# Interface edits in a minibinder against a response regulator receiver protein

The target is a response regulator receiver protein from Alphaproteobacteria.

Target sequence: MTAKRSMKASAVLVVEDDDLVRLCAVEMLEDAGFTIVEARHADEAWFILHERSDIGALFTDVDMPGTMCGVTLAGRVHDAWPDIRLVVTSGRQRFADGEIPDHGRFVPKPYSLDQVVDAIQHAV

Starting minibinder sequence: NKKKKLRKLLYQLAQYFILFIEQNGESGEDDKEVAKLREAFKDALKNPDNAEEALELFKKFKKQ

Co-folded model of the target and the binder:
Amino acid sequence: MTAKRSMKASAVLVVEDDDLVRLCAVEMLEDAGFTIVEARHADEAWFILHERSDIGALFTDVDMPGTMCGVTLAGRVHDAWPDIRLVVTSGRQRFADGEIPDHGRFVPKPYSLDQVVDAIQHAV
Amino acid sequence: NKKKKLRKLLYQLAQYFILFIEQNGESGEDDKEVAKLREAFKDALKNPDNAEEALELFKKFKKQ
């Protein structure tokens, strides 16, 4: 059964290079009852996605160092795992929701818990 | 409750702090004041009983 995954049974993969911003996201989402997996950049996130079968949502910063940005990562995740929800965040850029594959959502920084939870719920 | 409200404030202030650093200096990690505030926010996020230092340092940081 491969519909969009239930977020109660699935983890959120948080991809963020800044350790303080990443800690904010982790603490915030764990307070809301999510299980969180962390990555510091797109390559680490890609490795984790190949290791785990319980990732239901990708929450990724766009403005990451490395070989690919978060929008490119989101596109590749969509191609490989269409049942994973996509949420993209940035402090430098803004994206319309239609610019992110598979009904993914954009959340501008600084964000609240309510904004991120809403984005995860509606990225279907 | 007071602890939940404080955590929400800390989440917002920490994000504002990082966004400000990114606008005004690409890295900022070598500045001792920035490094101290970063560590104070990390301590406060892990345990809000430690928030006083982060809030005081943030107030000083903003006055620059």

Every structure and every judgment of binding here comes from computation, not from experiment.

## E26Q

The first candidate edits the starting design, which serves as the template, at binder E26, a loop residue with no lasting target contact. Predicted binding is essentially unchanged. Q26 also stays clear of the target, which probably explains why its charge is dispensable. The edit is not kept.

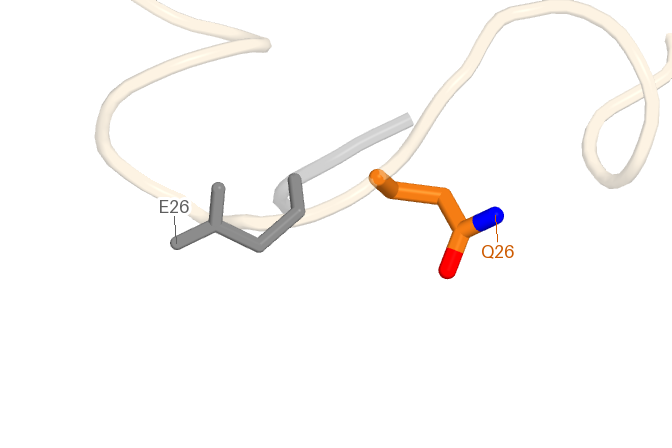
E26Q, with the old binder laid onto the new pose and the old side chain gray, the new one orange; target residues, blue in close-ups, are too distant to appear here. Throughout, dashed lines are the polar contacts of just the one model drawn; the text counts only contacts that most of the models share.

## R7K/Q15M/I18V/K42A

In binder helix 1, R7 forms a salt bridge with target D31, Q15 rests on target P110 and Y111 while hydrogen bonding to the Y111 backbone, and I18 covers target D18, L20 and V21. In helix 2, K42 pairs with target D19 and touches L23.

This candidate matches the template in silico and is set aside. K7 and V18 keep their partners, while M15 loses the hydrogen bond and reaches target V21. Both binder salt bridges to target D19, from K42 and R38, disappear, so they may not be essential.

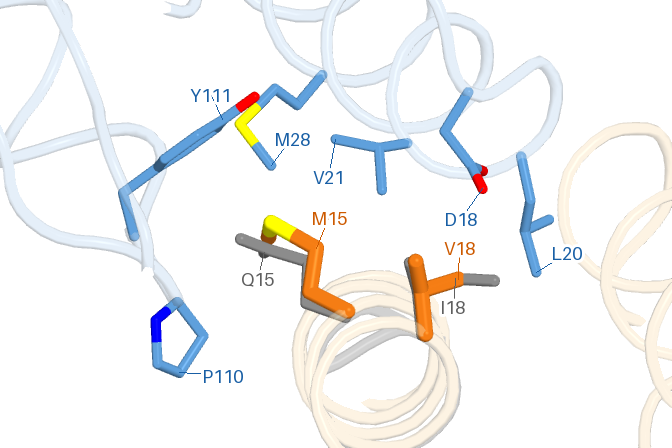
Q15M and I18V beside target D18, L20, V21, P110 and Y111.

## L45V

Binder L45, in helix 2, lies against L23 and C24 of a target helix. Shortening it to valine is predicted to strengthen binding, and this candidate becomes the template. V45 retains those contacts and adds target E27. A more compact hydrophobic side chain may let the helices settle together more closely.

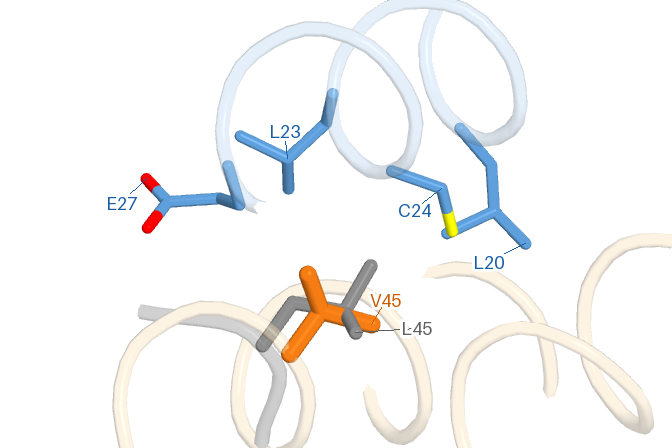
L45V facing target L20, L23, C24 and E27.

## Q15M

Binder Q15 leans on the target loop at P110 and Y111 and hydrogen bonds to its backbone. With methionine there, the candidate underperforms in silico and is dropped. M15 touches the same residues, but its thioether does not replace the amide's hydrogen bond, the likely source of the loss.

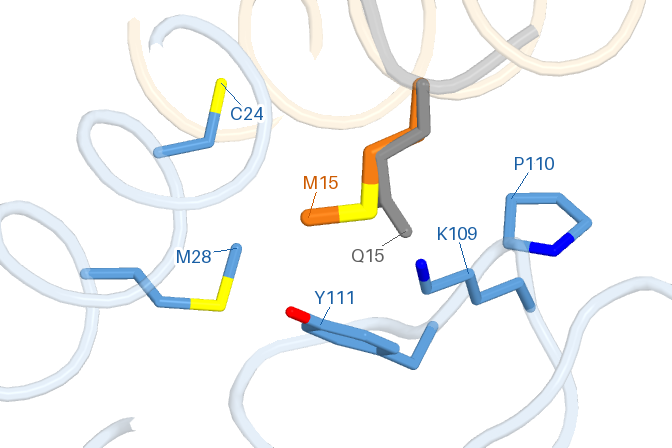
Q15M near target K109, P110 and Y111.

## Y11H/A14E/F17M/V45T

In helix 1, binder Y11 spans target C24, E27 and M28 and hydrogen bonds to D31, while binder A14 and F17 flank target L20. Binder V45 meets target L23, C24 and E27.

The combination is predicted to weaken binding greatly, and the template stays. No reliable arrangement of the complex emerges, so the new contacts are unknown. A carboxylate beside target L20 could be costly, as could a more polar residue at binder position 45, but the edits cannot be separated.

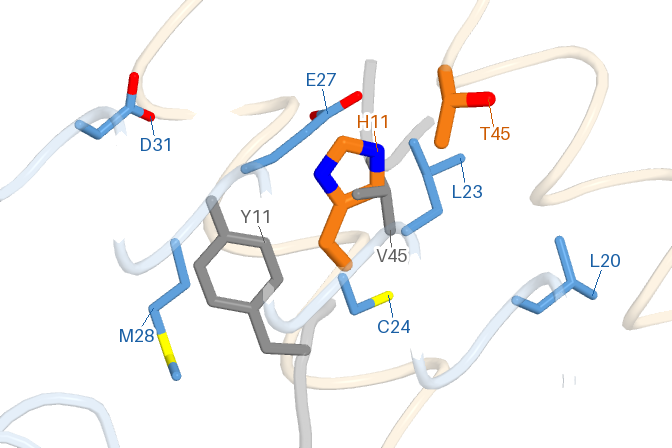
Y11H and V45T with target L23, C24, E27, M28 and D31.

## Q12L/L19P/F41Y/V45I

Binder Q12 grazes target P110, Y111 and S112, and binder L19 contacts target K109. From helix 2, F41 sits against target L20, and V45 against target L23, C24 and E27.

In silico, the candidate underperforms the template and is not retained. Y41 and I45 keep their partners and L12 engages target P110, but P19 leaves target K109. Elsewhere, binder Y11 loses its hydrogen bond and binder F17 leaves target L20, although binder Q23 gains a hydrogen bond to target R92. Such scattered changes suggest that proline distorts helix 1.

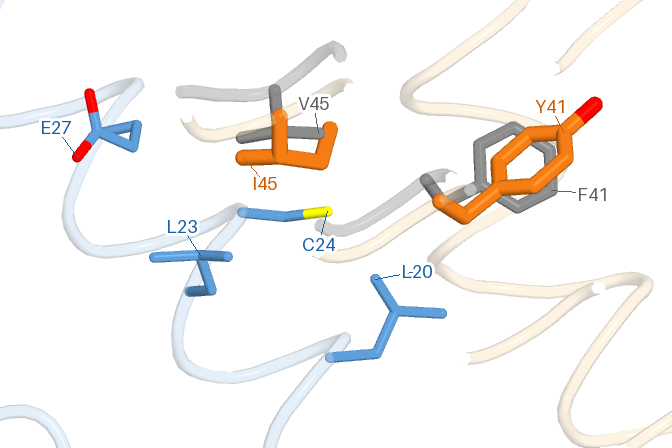
V45I and F41Y alongside target L20, L23, C24 and E27.

## R7K

In the current template, binder R7 forms salt bridges with target E27 and D31. Lysine leaves predicted binding about where it was, so arginine stays. K7 pairs only with target D31, suggesting that the bridge to E27 adds little.

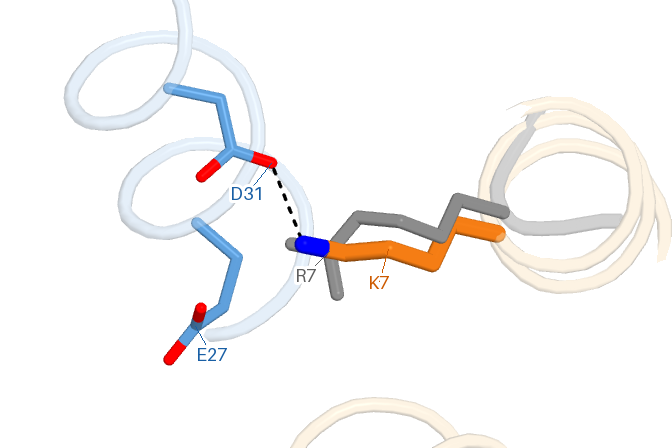
R7K opposite target E27 and D31.

## K8Q

Binder K8 lies in helix 1 without a consistent partner on the target. The glutamine candidate performs on a par with the template in silico and is not adopted. Q8 only brushes target L113, probably too lightly to matter.

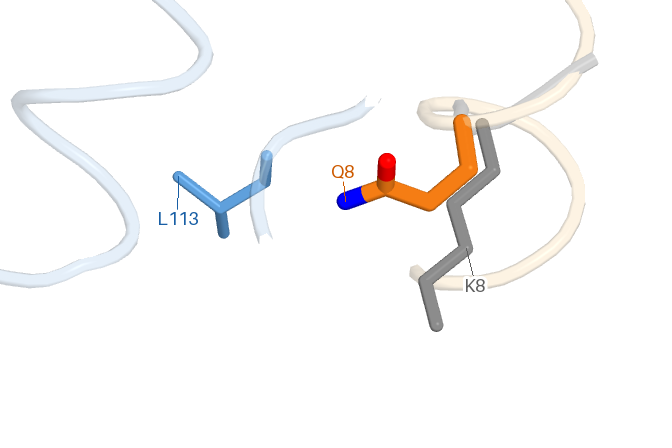
K8Q near target L113.

## Y11Q

The ring of binder Y11 covers target C24, E27 and M28, and the residue hydrogen bonds to D31. Substituting glutamine makes no clear difference to predicted binding, and tyrosine remains. Q11 still lies against target C24 and M28, so covering these sulfur-containing residues may matter more than the ring or the hydrogen bond.

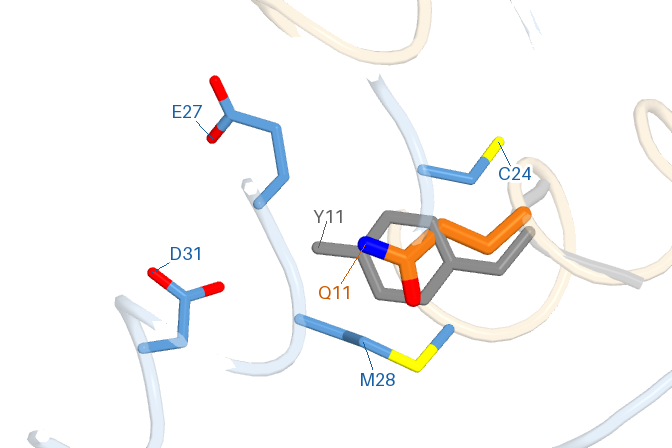
Y11Q over target C24, E27, M28 and D31.

## L19G/F41V/K42I/K46E

Binder L19 touches target K109. Along helix 2, F41 contacts target L20, K42 bridges to target D19 while lying across L20 and L23, and K46 rests on target L23.

This candidate underperforms severely in silico and is discarded. The binder cannot be placed with confidence, leaving only general chemistry as a guide. Glycine and valine remove hydrophobic bulk, and replacing the lysines makes helix 2 less positive opposite an acidic surface; either could contribute.

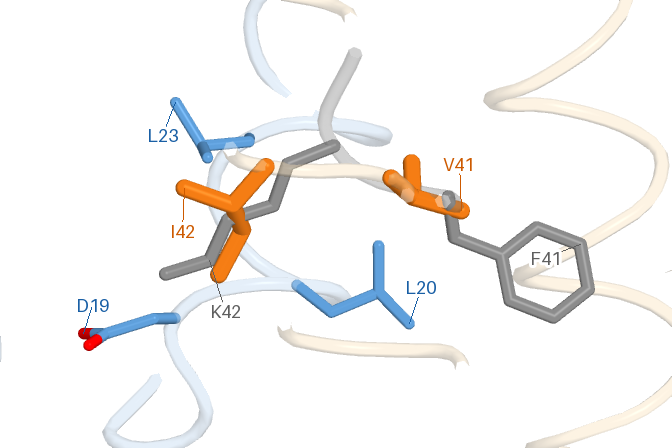
K42I and F41V with target D19, L20 and L23.

## R7G/Y11F/F17M/K46Q

These edits replace binder R7, paired with target E27 and D31; Y11, hydrogen bonded to target D31; F17, against target L20; and K46, against target L23.

Together they are predicted to weaken binding sharply, and none is kept. G7 makes no lasting contact, F11 lies among target C24, A25, M28 and Y111, and M17 scarcely reaches target L20, while Q46 still meets target L23. Since Y11Q tolerates losing the hydrogen bond, the missing salt bridges, a flexible glycine and thinner cover of target L20 are likelier causes.

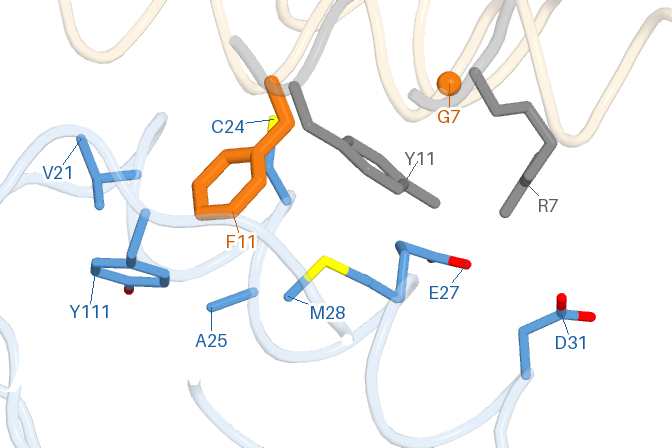
Y11F and R7G near target C24, A25, E27, M28, D31 and Y111.

## R38K/F41R/K42E/K46R

All these edits fall in binder helix 2. R38 pairs with target D18 and D19, F41 covers target L20, K42 pairs with target D19, and K46 touches target L23.

Predicted binding is far weaker, so the template stands. No dependable complex is obtained. Plausibly, E42 repels target D19 and R41 puts a charge where target L20 favors a nonpolar neighbor; the other exchanges at least preserve charge.

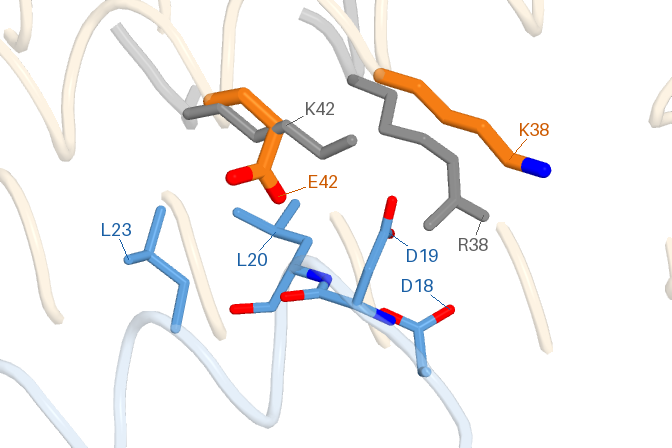
K42E and R38K near target D18, D19, L20 and L23, with the variant laid onto the earlier design's pose.

## Q12T/Q15M/F17W/E22K

In helix 1, binder Q12 skims the target loop around P110, Q15 hydrogen bonds to that loop, F17 contacts target L20, and E22 sits near the like charge of target D18.

The candidate underperforms in silico and is left behind. T12 loses contact, M15 keeps the packing without the hydrogen bond, W17 stays on target L20, and K22 gains a salt bridge to target D18. The apparently favorable charge reversal does not rescue a set containing Q15M, which is unfavorable alone.

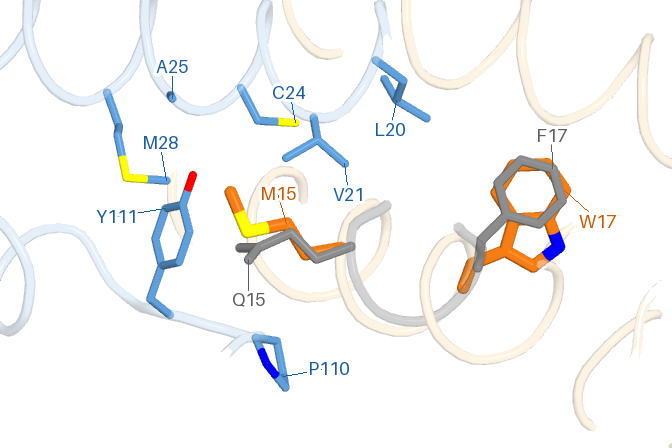
Q15M and F17W beside target L20, V21, P110 and Y111.

## Q12T/Q15M/I18V/K46R

Binder Q12 and Q15 again face target P110 and Y111, the former only loosely. Binder I18 lies over target D18, L20 and V21, and binder K46 against target L23.

This candidate outperforms the template in silico and replaces it, carrying all four edits forward. M15, V18 and R46 keep their predecessors' packing partners, and T12 just reaches target P110. Binder L19 gains target G91, while the hydrogen bonds from binder positions 11 and 15 are lost. The contacts do not clearly explain the gain. The smaller V18 might allow a closer fit, but no candidate isolates it.

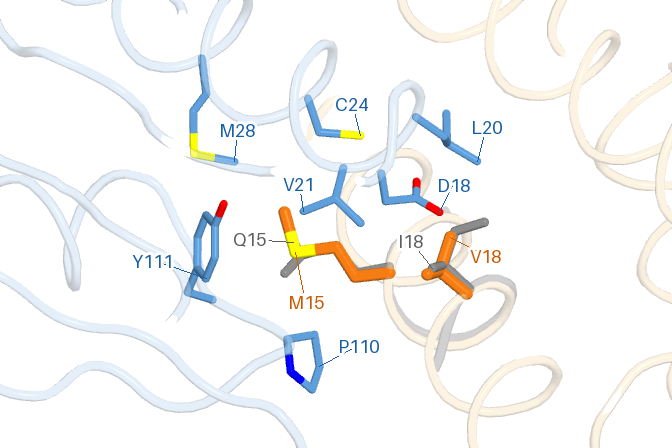
Q15M and I18V among target D18, L20, V21, C24, P110 and Y111.

## E22M/Q23L/R38P/F41Y

Binder E22 lies near target D18, and binder Q23 has no regular partner. In helix 2, R38 bridges to target D18 and D19, and F41 contacts target L20.

The set is predicted to weaken binding substantially and is rejected. With no trustworthy placement of the binder, the cause is uncertain. Proline cannot form the arginine's salt bridges and may also disrupt helix 2, while Y41 adds a hydroxyl at a hydrophobic position.

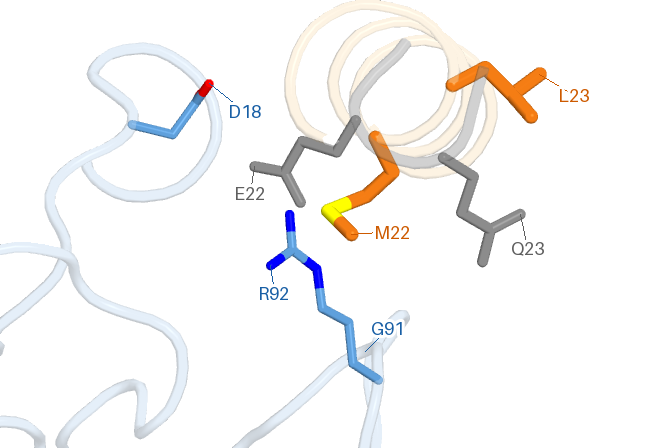
E22M and Q23L near target D18, G91 and R92, with the variant laid onto the earlier design's pose.

## T12M/Y16L/R38N/K42Y

Binder T12 lightly touches target P110, and Y16 rests against the same proline. Binder R38 forms salt bridges with target D18 and D19, and K42 with target D19.

In silico the candidate is level with the template, which is retained. M12 and L16 both contact target P110, N38 only grazes target L20, and Y42 spreads over target D19, L20 and L23. Binder M15 also reaches target V21. Added nonpolar contact may compensate for the lost salt bridges.

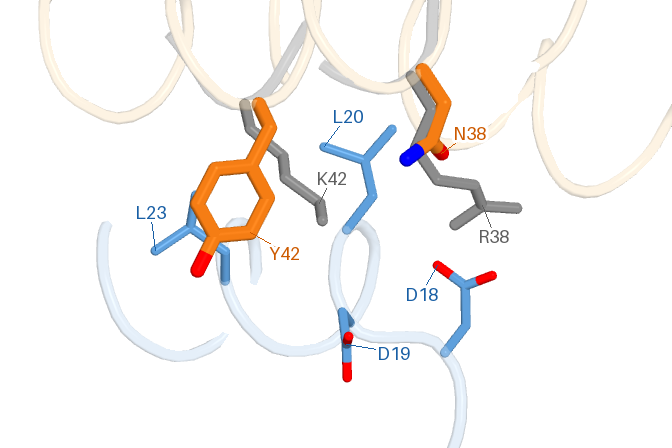
K42Y and R38N facing target D18, D19, L20 and L23.

## R7E/Y16F/E22G/K42Q

In this template, binder R7 only brushes target E27. Binder Y16 meets target P110, E22 lies near target D18, and K42 pairs with target D19 and touches L23.

The candidate underperforms by a wide margin in silico and is dropped. F16 keeps its contact, but E7 now approaches the like charge of target D31, and G22 hardly touches target R92. Q42 lies on target L20, and neither it nor binder R38 bridges to target D19. Repulsion, uncompensated loss of salt bridges and glycine in a helix could all contribute.

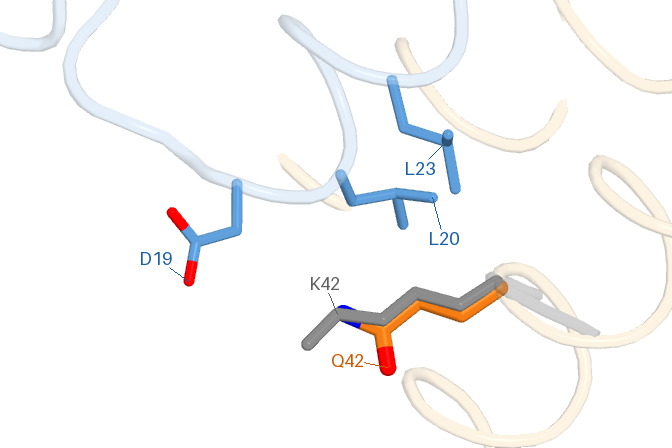
K42Q beside target D19, L20 and L23.

## R7K on the updated template

Lysine again replaces binder R7, which here has only a glancing contact with target E27. Predicted binding holds roughly steady, and the edit is not taken up. K7 forms a salt bridge with target D31, which suggests that this pairing alone offers little gain.

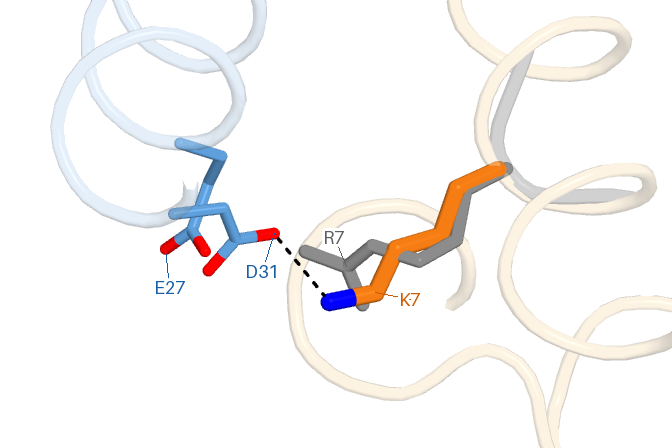
R7K with target E27 and D31.

## Q12T/Q15M/I18V/L45V/K46R: the final design

The best design combines L45V with Q12T/Q15M/I18V/K46R. It outperforms the starting design in silico, and its interface is predicted with confidence.

Final sequence: NKKKKLRKLLYTLAMYFVLFIEQNGESGEDDKEVAKLREAFKDAVRNPDNAEEALELFKKFKKQ

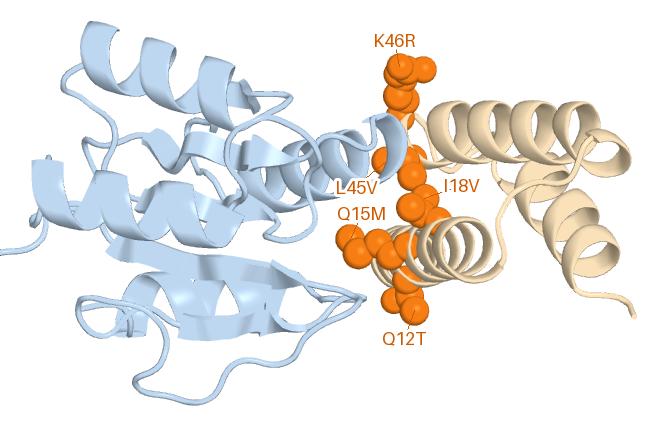
The whole final complex, with the target pale blue, the binder pale orange and side chains that differ from the start as orange spheres.

The predictions favor a nonpolar enclosure for target L20, formed by binder A14, F17, V18 and F41. Every candidate altering A14, F17 or F41 underperforms in silico, although always alongside other edits. At binder position 45, facing target L23, C24 and E27, compact valine is preferred to leucine, the only gain traced to a single edit.

Binder position 11 appears to need a side chain covering target C24 and M28, and tyrosine or glutamine serves. Binder positions 15, 16 and 19 supply packing against the target loop from K109 to Y111. Methionine at 15 depends on context: alone it is disfavored relative to the hydrogen-bonding glutamine, yet it belongs to the best combination.

Around this core, the target's acidic residues suit basic side chains at binder positions 7, 38 and 42, although neutral replacements at 38 and 42 can be tolerated when other packing is added. Lysine or arginine at 46 lies against target L23. The predictions disfavor combinations that put acids at binder positions 7, 42 or 46, charges at 14 or 41, or proline or glycine within the helices. Even the apparent mismatch between binder E22 and target D18 offers no easy gain, since every combination that removes it is predicted to weaken binding.